Q: A tyrosine flanked by two prolines marks a loop on the target, an mRNA interferase. Here are the two chains.

Target: MSVRRGDIYWVAFDPVKGSEQGGLRPAVVVQNDVGNRYSPTTIVAAITRTLPPRPYPFTVIVSPEESGLPEVSLINCGQLATIQQAGPASRLRPPRGEDRVRPIGRVSDERMRDVNDALRFSLELS

Starting minibinder, 65 residues: MKKIEYFFPDEDDKNGPLSAKKRKFLKKNAKVVYEYYKKLVKKGKFKDATFEELEDGFRVTLIKK

Structure prediction before any mutation:
């Protein structure tokens, strides 16, 4: 029932539009699984398939084999959001054409170690 | 002929104790982009893709058809 660290979901990042499908982006869960199990919220990092010409050092770029997404994608560890895991305020969204929220991919455990490093860079932690 | 460049800058102190780790991290990101587009070149979707290791970072260049 709770989300797991490393899972990728569709997330509504632009609540100003009010559309359930508008502003949707993939995002990877970066909150630890103790928090995911016991908190009503989780923390995600936004994903884009639009690579910037000069990617920041706090990004992790993953292949489709490493993420389960159809294209090379960028995990932006500088774009974090705290979201509700369930209920009417949740920004988690089902895949297009489906009625249940589910993961649309998962970042490999190896690459999640690189996500750990990107989070440390982004937050200036040792 | 259209050209797309991705540059991964190594802007941190190169002599610090973490500089080699950060540079390796940047190189891995650049290599993922390069390898992905090399596959698209083999499929005929791009004309070429190149990878360059530079003193100040890494550059991936794509040549579109």
């Amino acid at each position: 029932m709770s989300v797991r660290r490393g899972d990728i979901y569709w997330v509504a990042f632009d609540p100003v539009k009010g559309s359930e499908q508008g502003g949707l982006r993939p995002a990877v869960v970066v909150q630890n699984d103790v928090g995911n199990r016991y908190s009503p919220t989780t923390i995600v990092a936004a994903i884009t398939r639009t690579l910037p010409p000069r990617p920041y050092p706090f990004t992790v770029i993953v292949s489709p084999e490493e993420s389960g997404l159809p294209e090379v994608s960028l995990i932006n560890c500088g774009q974090l959001a705290t979201i509700q895991q369930a209920g009417p305020a949740s920004r988690l969204r089902p895949p297009r054409g489906e009625d249940r929220v589910r993961p649309i991919g998962r970042v490999s455990d190896e690459r999640m170690r690189d996500v750990n490093d990107a989070l440390r860079f982004s937050l200036e932690l040792s | 002929m259209k050209k797309i460049e991705y540059f991964f800058p190594d802007e941190d102190d190169k002599n610090g104790p973490l500089s080699a780790k950060k540079r390796k991290f940047l190189k891995k990101n650049a290599k993922v982009v390069y390898e992905y587009y090399k596959k698209l070149v083999k499929k005929g979707k791009f004309k070429d893709a190149t990878f360059e290791e530079l003193e100040d970072g890494f550059r991936v260049t794509l040549i579109k058809k």

How do they meet?

A: Every structure and binding outcome here is a computed prediction, with no measurement behind it. The binder's first strand runs along the proline-rich loop leading to that tyrosine, target Tyr56. Its first helix crosses the target strand around Ile61 and the target helix carrying Asp114 and Asp117.

Q: Binder Phe8 rests on target Pro55 and Ile61, and binder Tyr36 on Pro64, Glu71 and Val72. Is the Phe8Trp, Tyr36Arg design a poorer binder than the start?

A: Yes, far poorer in prediction, with no reliable placement on the target. Extra bulk at 8 or the lost ring at 36 could be responsible. The start remains the parent, the best design so far.

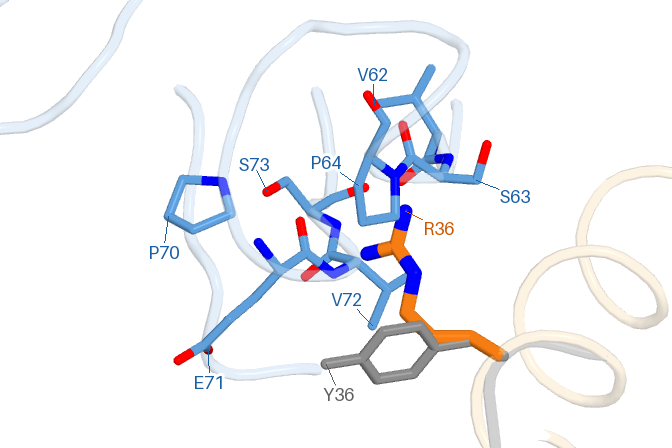
Tyr36Arg laid onto the parent's pose near target Pro64, Glu71 and Val72, with the old side chain gray, the new one orange and target residues blue. Throughout, dashed lines are the polar contacts of just the one model drawn; some don't hold up in repeat predictions, and the text doesn't count them.

Q: Binder Asn15, in a loop, has no steady contact, and Lys22, in the helix, touches target Phe121. Is binding gained or reduced with Asn15Phe and Lys22Tyr?

A: Gained, as modelled, and this becomes the parent. Both rings meet target Pro57 and Phe58, and Phe15 also reaches Phe121. Covering this hydrophobic patch probably helps, though neither mutation can be credited alone.

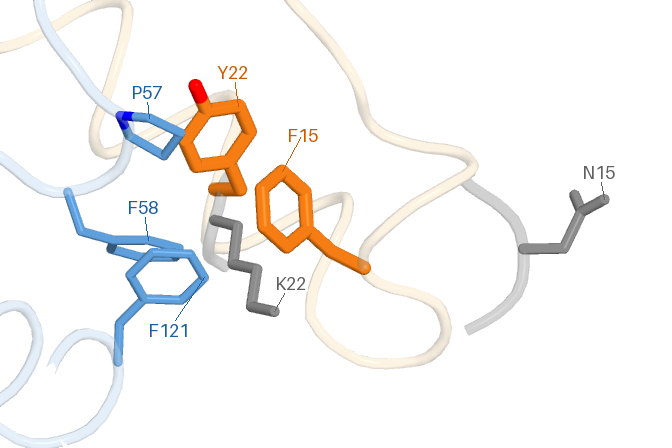
Lys22Tyr and Asn15Phe with target Pro57, Phe58 and Phe121.

Q: Binder Lys28 forms a salt bridge with target Asp114, while Asn29 hydrogen-bonds to target Arg111 and the backbone of Thr59 and Ile61. What is the effect of Lys28His with Asn29Trp?

A: Negative, and strongly so in prediction. No dependable complex emerges. Tryptophan probably cannot reproduce the small amide's bonds, and mostly neutral histidine is a weak partner for aspartate.

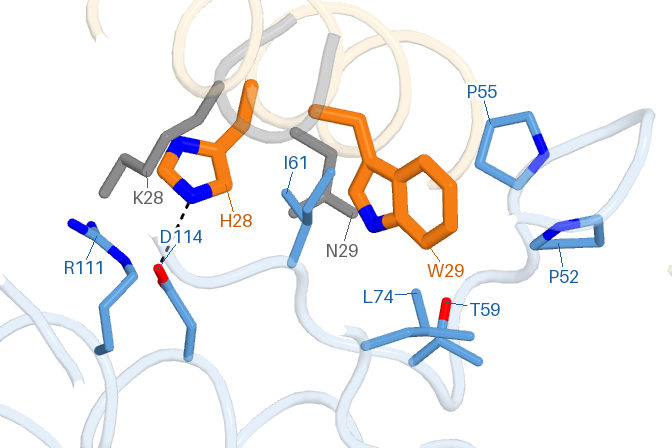
Asn29Trp and Lys28His with target Thr59, Ile61, Arg111 and Asp114.

Q: Binder Phe7 pairs backbone to backbone with target Pro53, and Val32 sits against target Ile61, Val62 and Ser63. Do Phe7Leu and Val32Pro make a poorer binder?

A: Yes, a much poorer one is predicted, and its position is uncertain. Proline disrupts helices, making it the likelier culprit.

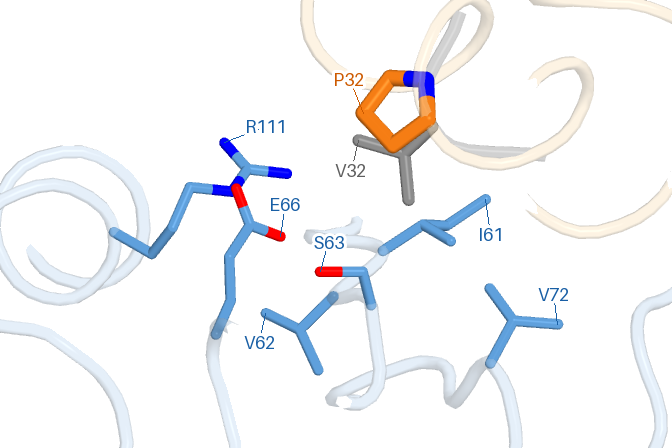
Val32Pro laid onto the parent's pose near target Ile61, Val62 and Ser63.

Q: Phe7Val changes that same strand residue, and Tyr36Asn removes the ring lying on target Pro64 and Val72. Is binding gained or reduced?

A: Sharply reduced in prediction, with no settled pose. Asparagine may be too small and polar to replace the ring, though Val7 could contribute.

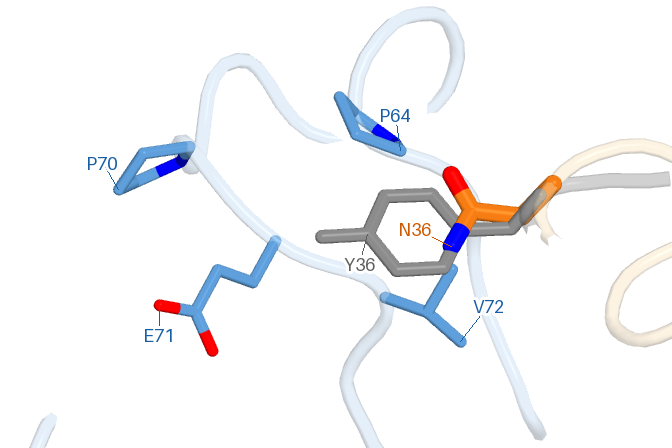
Tyr36Asn with target Pro64, Glu71 and Val72.

Q: Asn29Glu replaces the amide bonded to the target's backbone, while Tyr36Phe keeps a ring at the position facing target Pro64. What is the effect?

A: Very negative: the computed complex is unreliable. Glutamate cannot donate hydrogen bonds as asparagine does, which plausibly matters more than the missing hydroxyl.

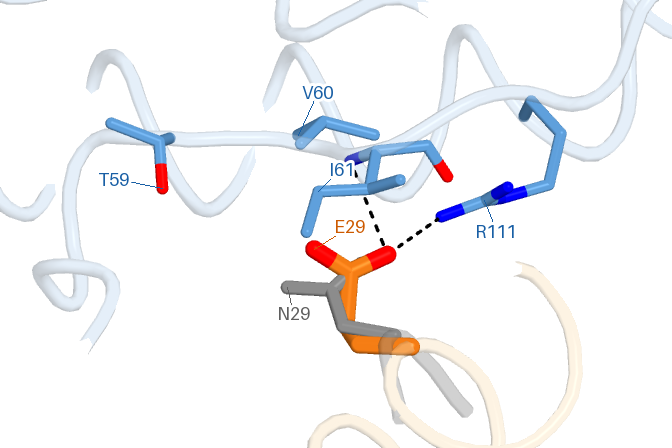
Asn29Glu with target Thr59, Val60, Ile61 and Arg111.

Q: Binder Tyr6 lies on target Leu51 and Pro52, and binder Tyr22 on Pro57 and Phe58. Is the Tyr6Phe, Tyr22Phe design poorer than the parent?

A: Yes, it is predicted to be poorer. Phe6 keeps its partners, while Phe22 trades target Pro57 for Phe121. Either hydroxyl may help seat the binder.

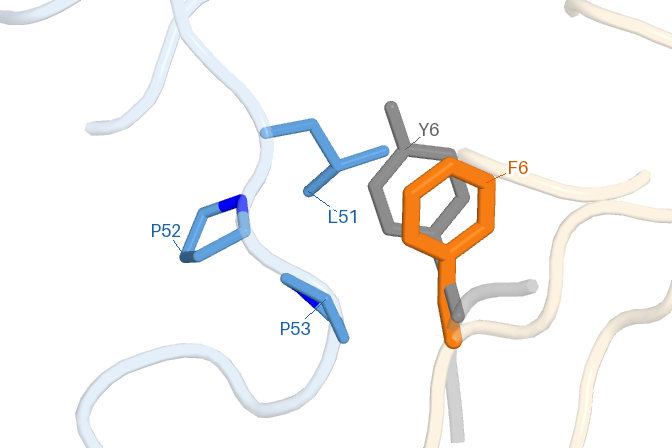
Tyr6Phe with target Leu51, Pro52 and Pro53.

Q: Phe25, in the binder's helix, touches target Phe58, Thr59, Val60, Asp114 and Ala118. Is binding gained or reduced with Phe25Leu?

A: Predicted binding is gained, and Leu25 joins the parent. It touches target Pro57, Asp114 and Ala118, while binder Pro9 now meets target Tyr56 and binder Asp12 hydrogen-bonds to it. The smaller side chain may let the binder settle toward that loop.

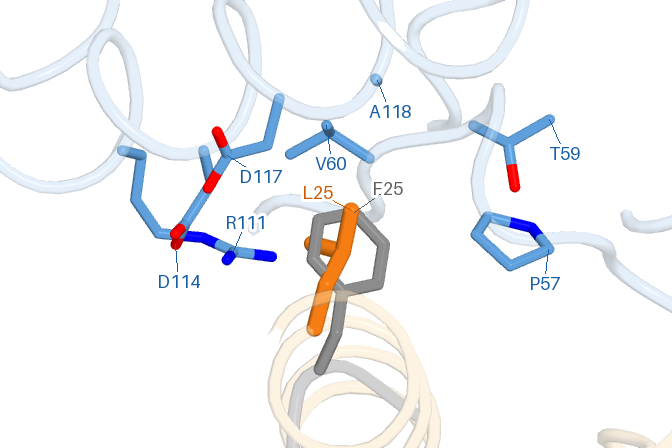
Phe25Leu with target Pro57, Val60, Asp114 and Ala118.

Q: Binder Asp12 has that bond to Tyr56, and Lys21 forms a salt bridge with target Asp117. What is the effect of Asp12Gly with Lys21Leu?

A: Negative, by a wide computed margin. Leu21 touches target Asp117 and Phe121, and binder Lys24 takes over the salt bridge, but Gly12 and Pro9 are out of touch with Tyr56. A looser loop and the lost charge may both cost.

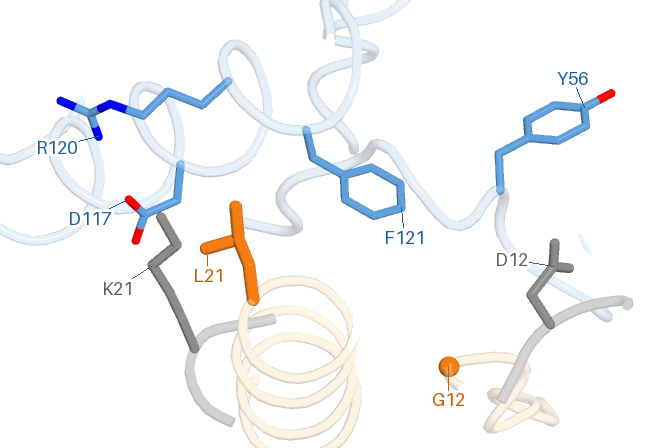
Lys21Leu and Asp12Gly with target Tyr56, Asp117 and Phe121.

Q: Binder Phe8 covers target Pro55 and Ile61, and binder Leu25 meets Pro57, Asp114 and Ala118. Do Phe8Leu and Leu25Met give a poorer binder?

A: Yes, far poorer as modelled. Leu8 only grazes target Arg54, Met25 misses Pro57, and contacts with Tyr56 fall away. The hold on the target loop seems to slip, through either mutation or both.

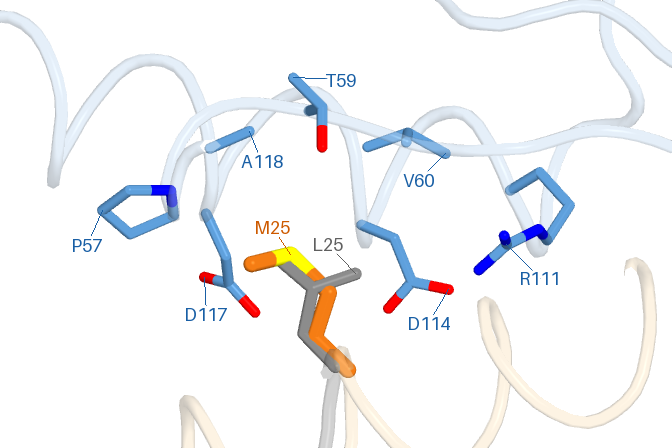
Leu25Met with target Pro57, Asp114 and Ala118.

Q: Is binding gained or reduced with Asp12Tyr, which replaces the binder aspartate bonded to target Tyr56?

A: Reduced, in prediction. Tyr12 finds no steady partner, binder Pro9 leaves Tyr56, and binder Leu18 leaves target Pro57. In this setting the ring apparently gives nothing back for the lost bond.

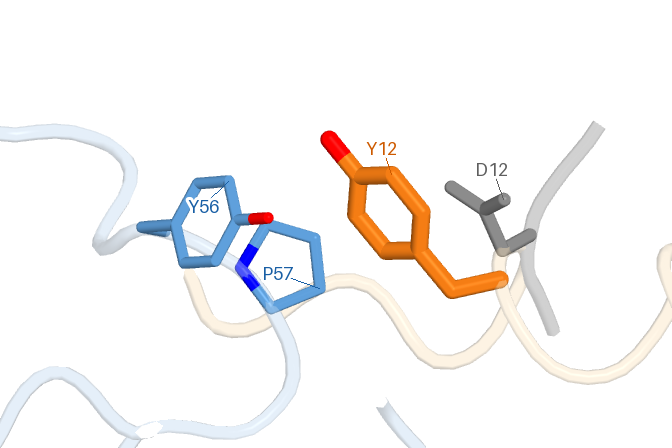
Asp12Tyr with target Tyr56 and Pro57.

Q: Binder Lys21 pairs with target Asp117, and Asn29 bonds to the target strand. What do Lys21Tyr and Asn29Glu do to binding?

A: Harm it, severely in prediction, leaving no trustworthy pose. Both Glu29 designs fare this way, which casts suspicion on glutamate without isolating it.

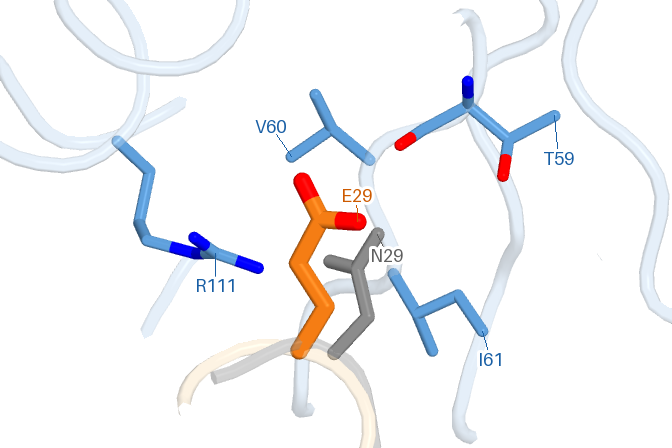
Asn29Glu laid onto the parent's pose near target Thr59, Ile61 and Arg111.

Q: Binder Phe7 bonds through its backbone to target Pro53, and Leu25 lies against target Asp114 and Ala118. Is the Phe7Met, Leu25Asp design poorer?

A: Yes, it is expected to bind far more poorly and cannot be placed with confidence. Burying a negative charge beside target Asp114 and Asp117 is a likely cause.

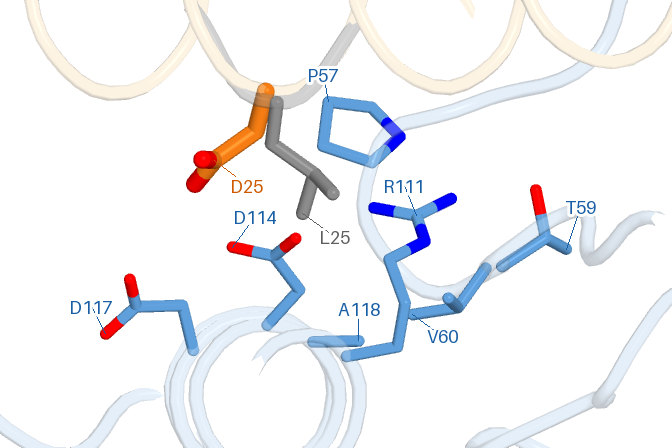
Leu25Asp laid onto the parent's pose near target Asp114, Asp117 and Ala118.

Q: Binder Lys28 now pairs with target Glu110 and Asp114, and Asn29 still bonds to target Thr59, Ile61 and Arg111. Is binding gained or reduced with Lys28Arg and Asn29Gln?

A: Greatly reduced, as computed. Arg28 keeps Asp114 but loses Glu110, and Gln29 hydrogen-bonds only to Ile61. Charge and amide chemistry are preserved, so side-chain length and shape appear to matter.

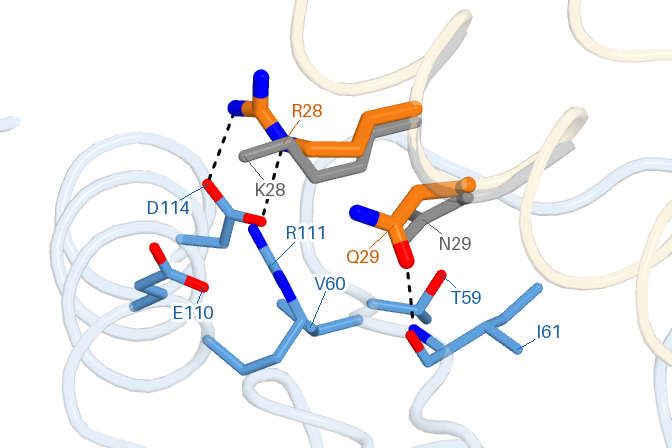
Asn29Gln and Lys28Arg with target Thr59, Ile61, Glu110 and Asp114.

Q: Binder Tyr6 lines target Leu51, Pro52 and Pro53, and Asp12 holds target Tyr56. What is the effect of Tyr6Phe with Asp12Tyr?

A: Negative in prediction. Phe6 loses Pro53, and Tyr12 has no lasting contact. Asp12Tyr alone also sets the parent back, so the part played by Phe6 is unclear.

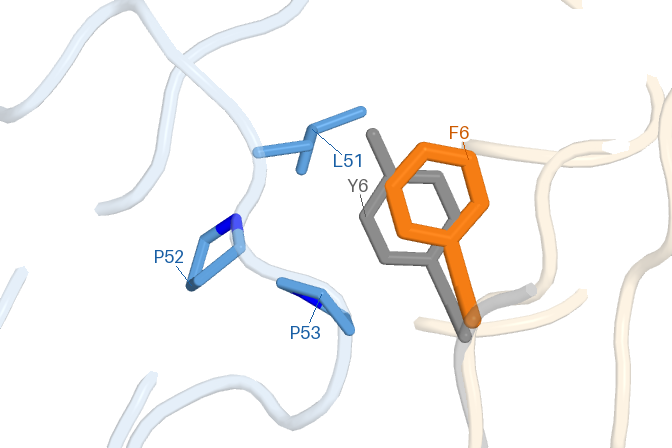
Tyr6Phe with target Leu51, Pro52 and Pro53.

Q: Binder Asn29 bonds to the target's backbone, and Tyr36 covers target Pro64, Glu71 and Val72. Do Asn29Lys and Tyr36Val make a poorer binder?

A: Yes, much poorer by prediction, with no well-defined complex. Lysine probably cannot match the amide's bonding, nor valine the ring's reach.

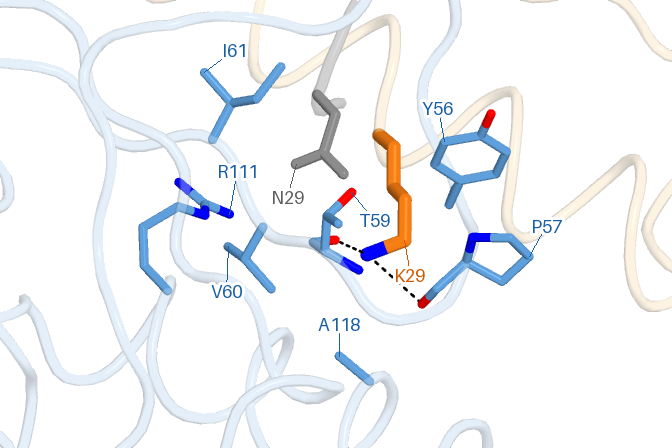
Asn29Lys with target Thr59, Ile61 and Arg111.

Q: Binder Asp12 bonds to target Tyr56, and Leu26, in the helix, leans on target Tyr56 and Pro57. Is binding gained or reduced with Asp12Tyr and Leu26Met?

A: Gained, as modelled, and both mutations are kept. Tyr12 stacks against target Tyr56 and Pro57 and hydrogen-bonds to the backbone of Pro55, while Met26 touches that same stretch. Since Asp12Tyr alone is unfavorable, Met26 makes the difference here, perhaps by flexing so that the ring can settle. Whether it would help without Tyr12 is unknown.

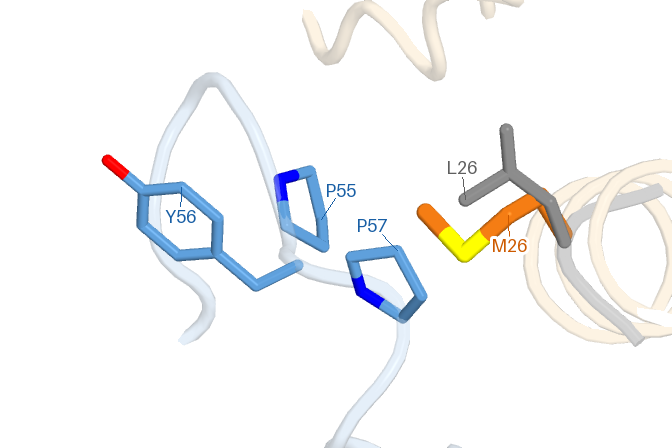
Leu26Met with target Pro55, Tyr56 and Pro57.

Q: Which design is best overall?

A: The one carrying Asp12Tyr, Asn15Phe, Lys22Tyr, Phe25Leu and Leu26Met, which is predicted to bind far better than the start.

Its sequence: MKKIEYFFPDEYDKFGPLSAKYRKLMKKNAKVVYEYYKKLVKKGKFKDATFEELEDGFRVTLIKK

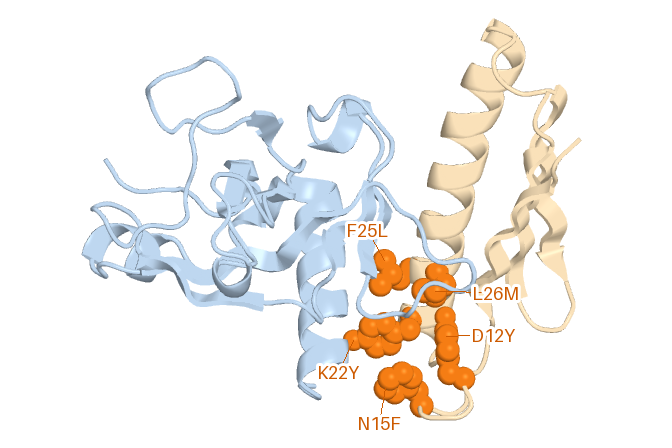
The whole final complex, with the target pale blue, the binder pale orange and side chains that differ from the start as orange spheres.

Q: What does this target want from a binder?

A: The predictions favor a short amide, binder Asn29, bonded to the backbone of target Thr59 and Ile61, with binder Val32 and Val33 packed alongside. They favor keeping rings at binder positions 6, 8 and 36 against the target's proline-bearing loops, the backbone bond at 7, and lysines at 21 and 28 facing target Asp117 and Asp114. Support for these comes from contacts and paired mutations, so their individual weights are uncertain.

The predicted gains lie around the target's Tyr56 loop and the helix bearing Phe121: aromatics at binder 15 and 22, leucine in place of phenylalanine at 25, and Tyr12 together with Met26. The predictions argue against replacing Asn29, even conservatively, and against proline in the helix, an acid at 25, loss of the rings at 8 or 36, and Tyr12 while position 26 is still leucine.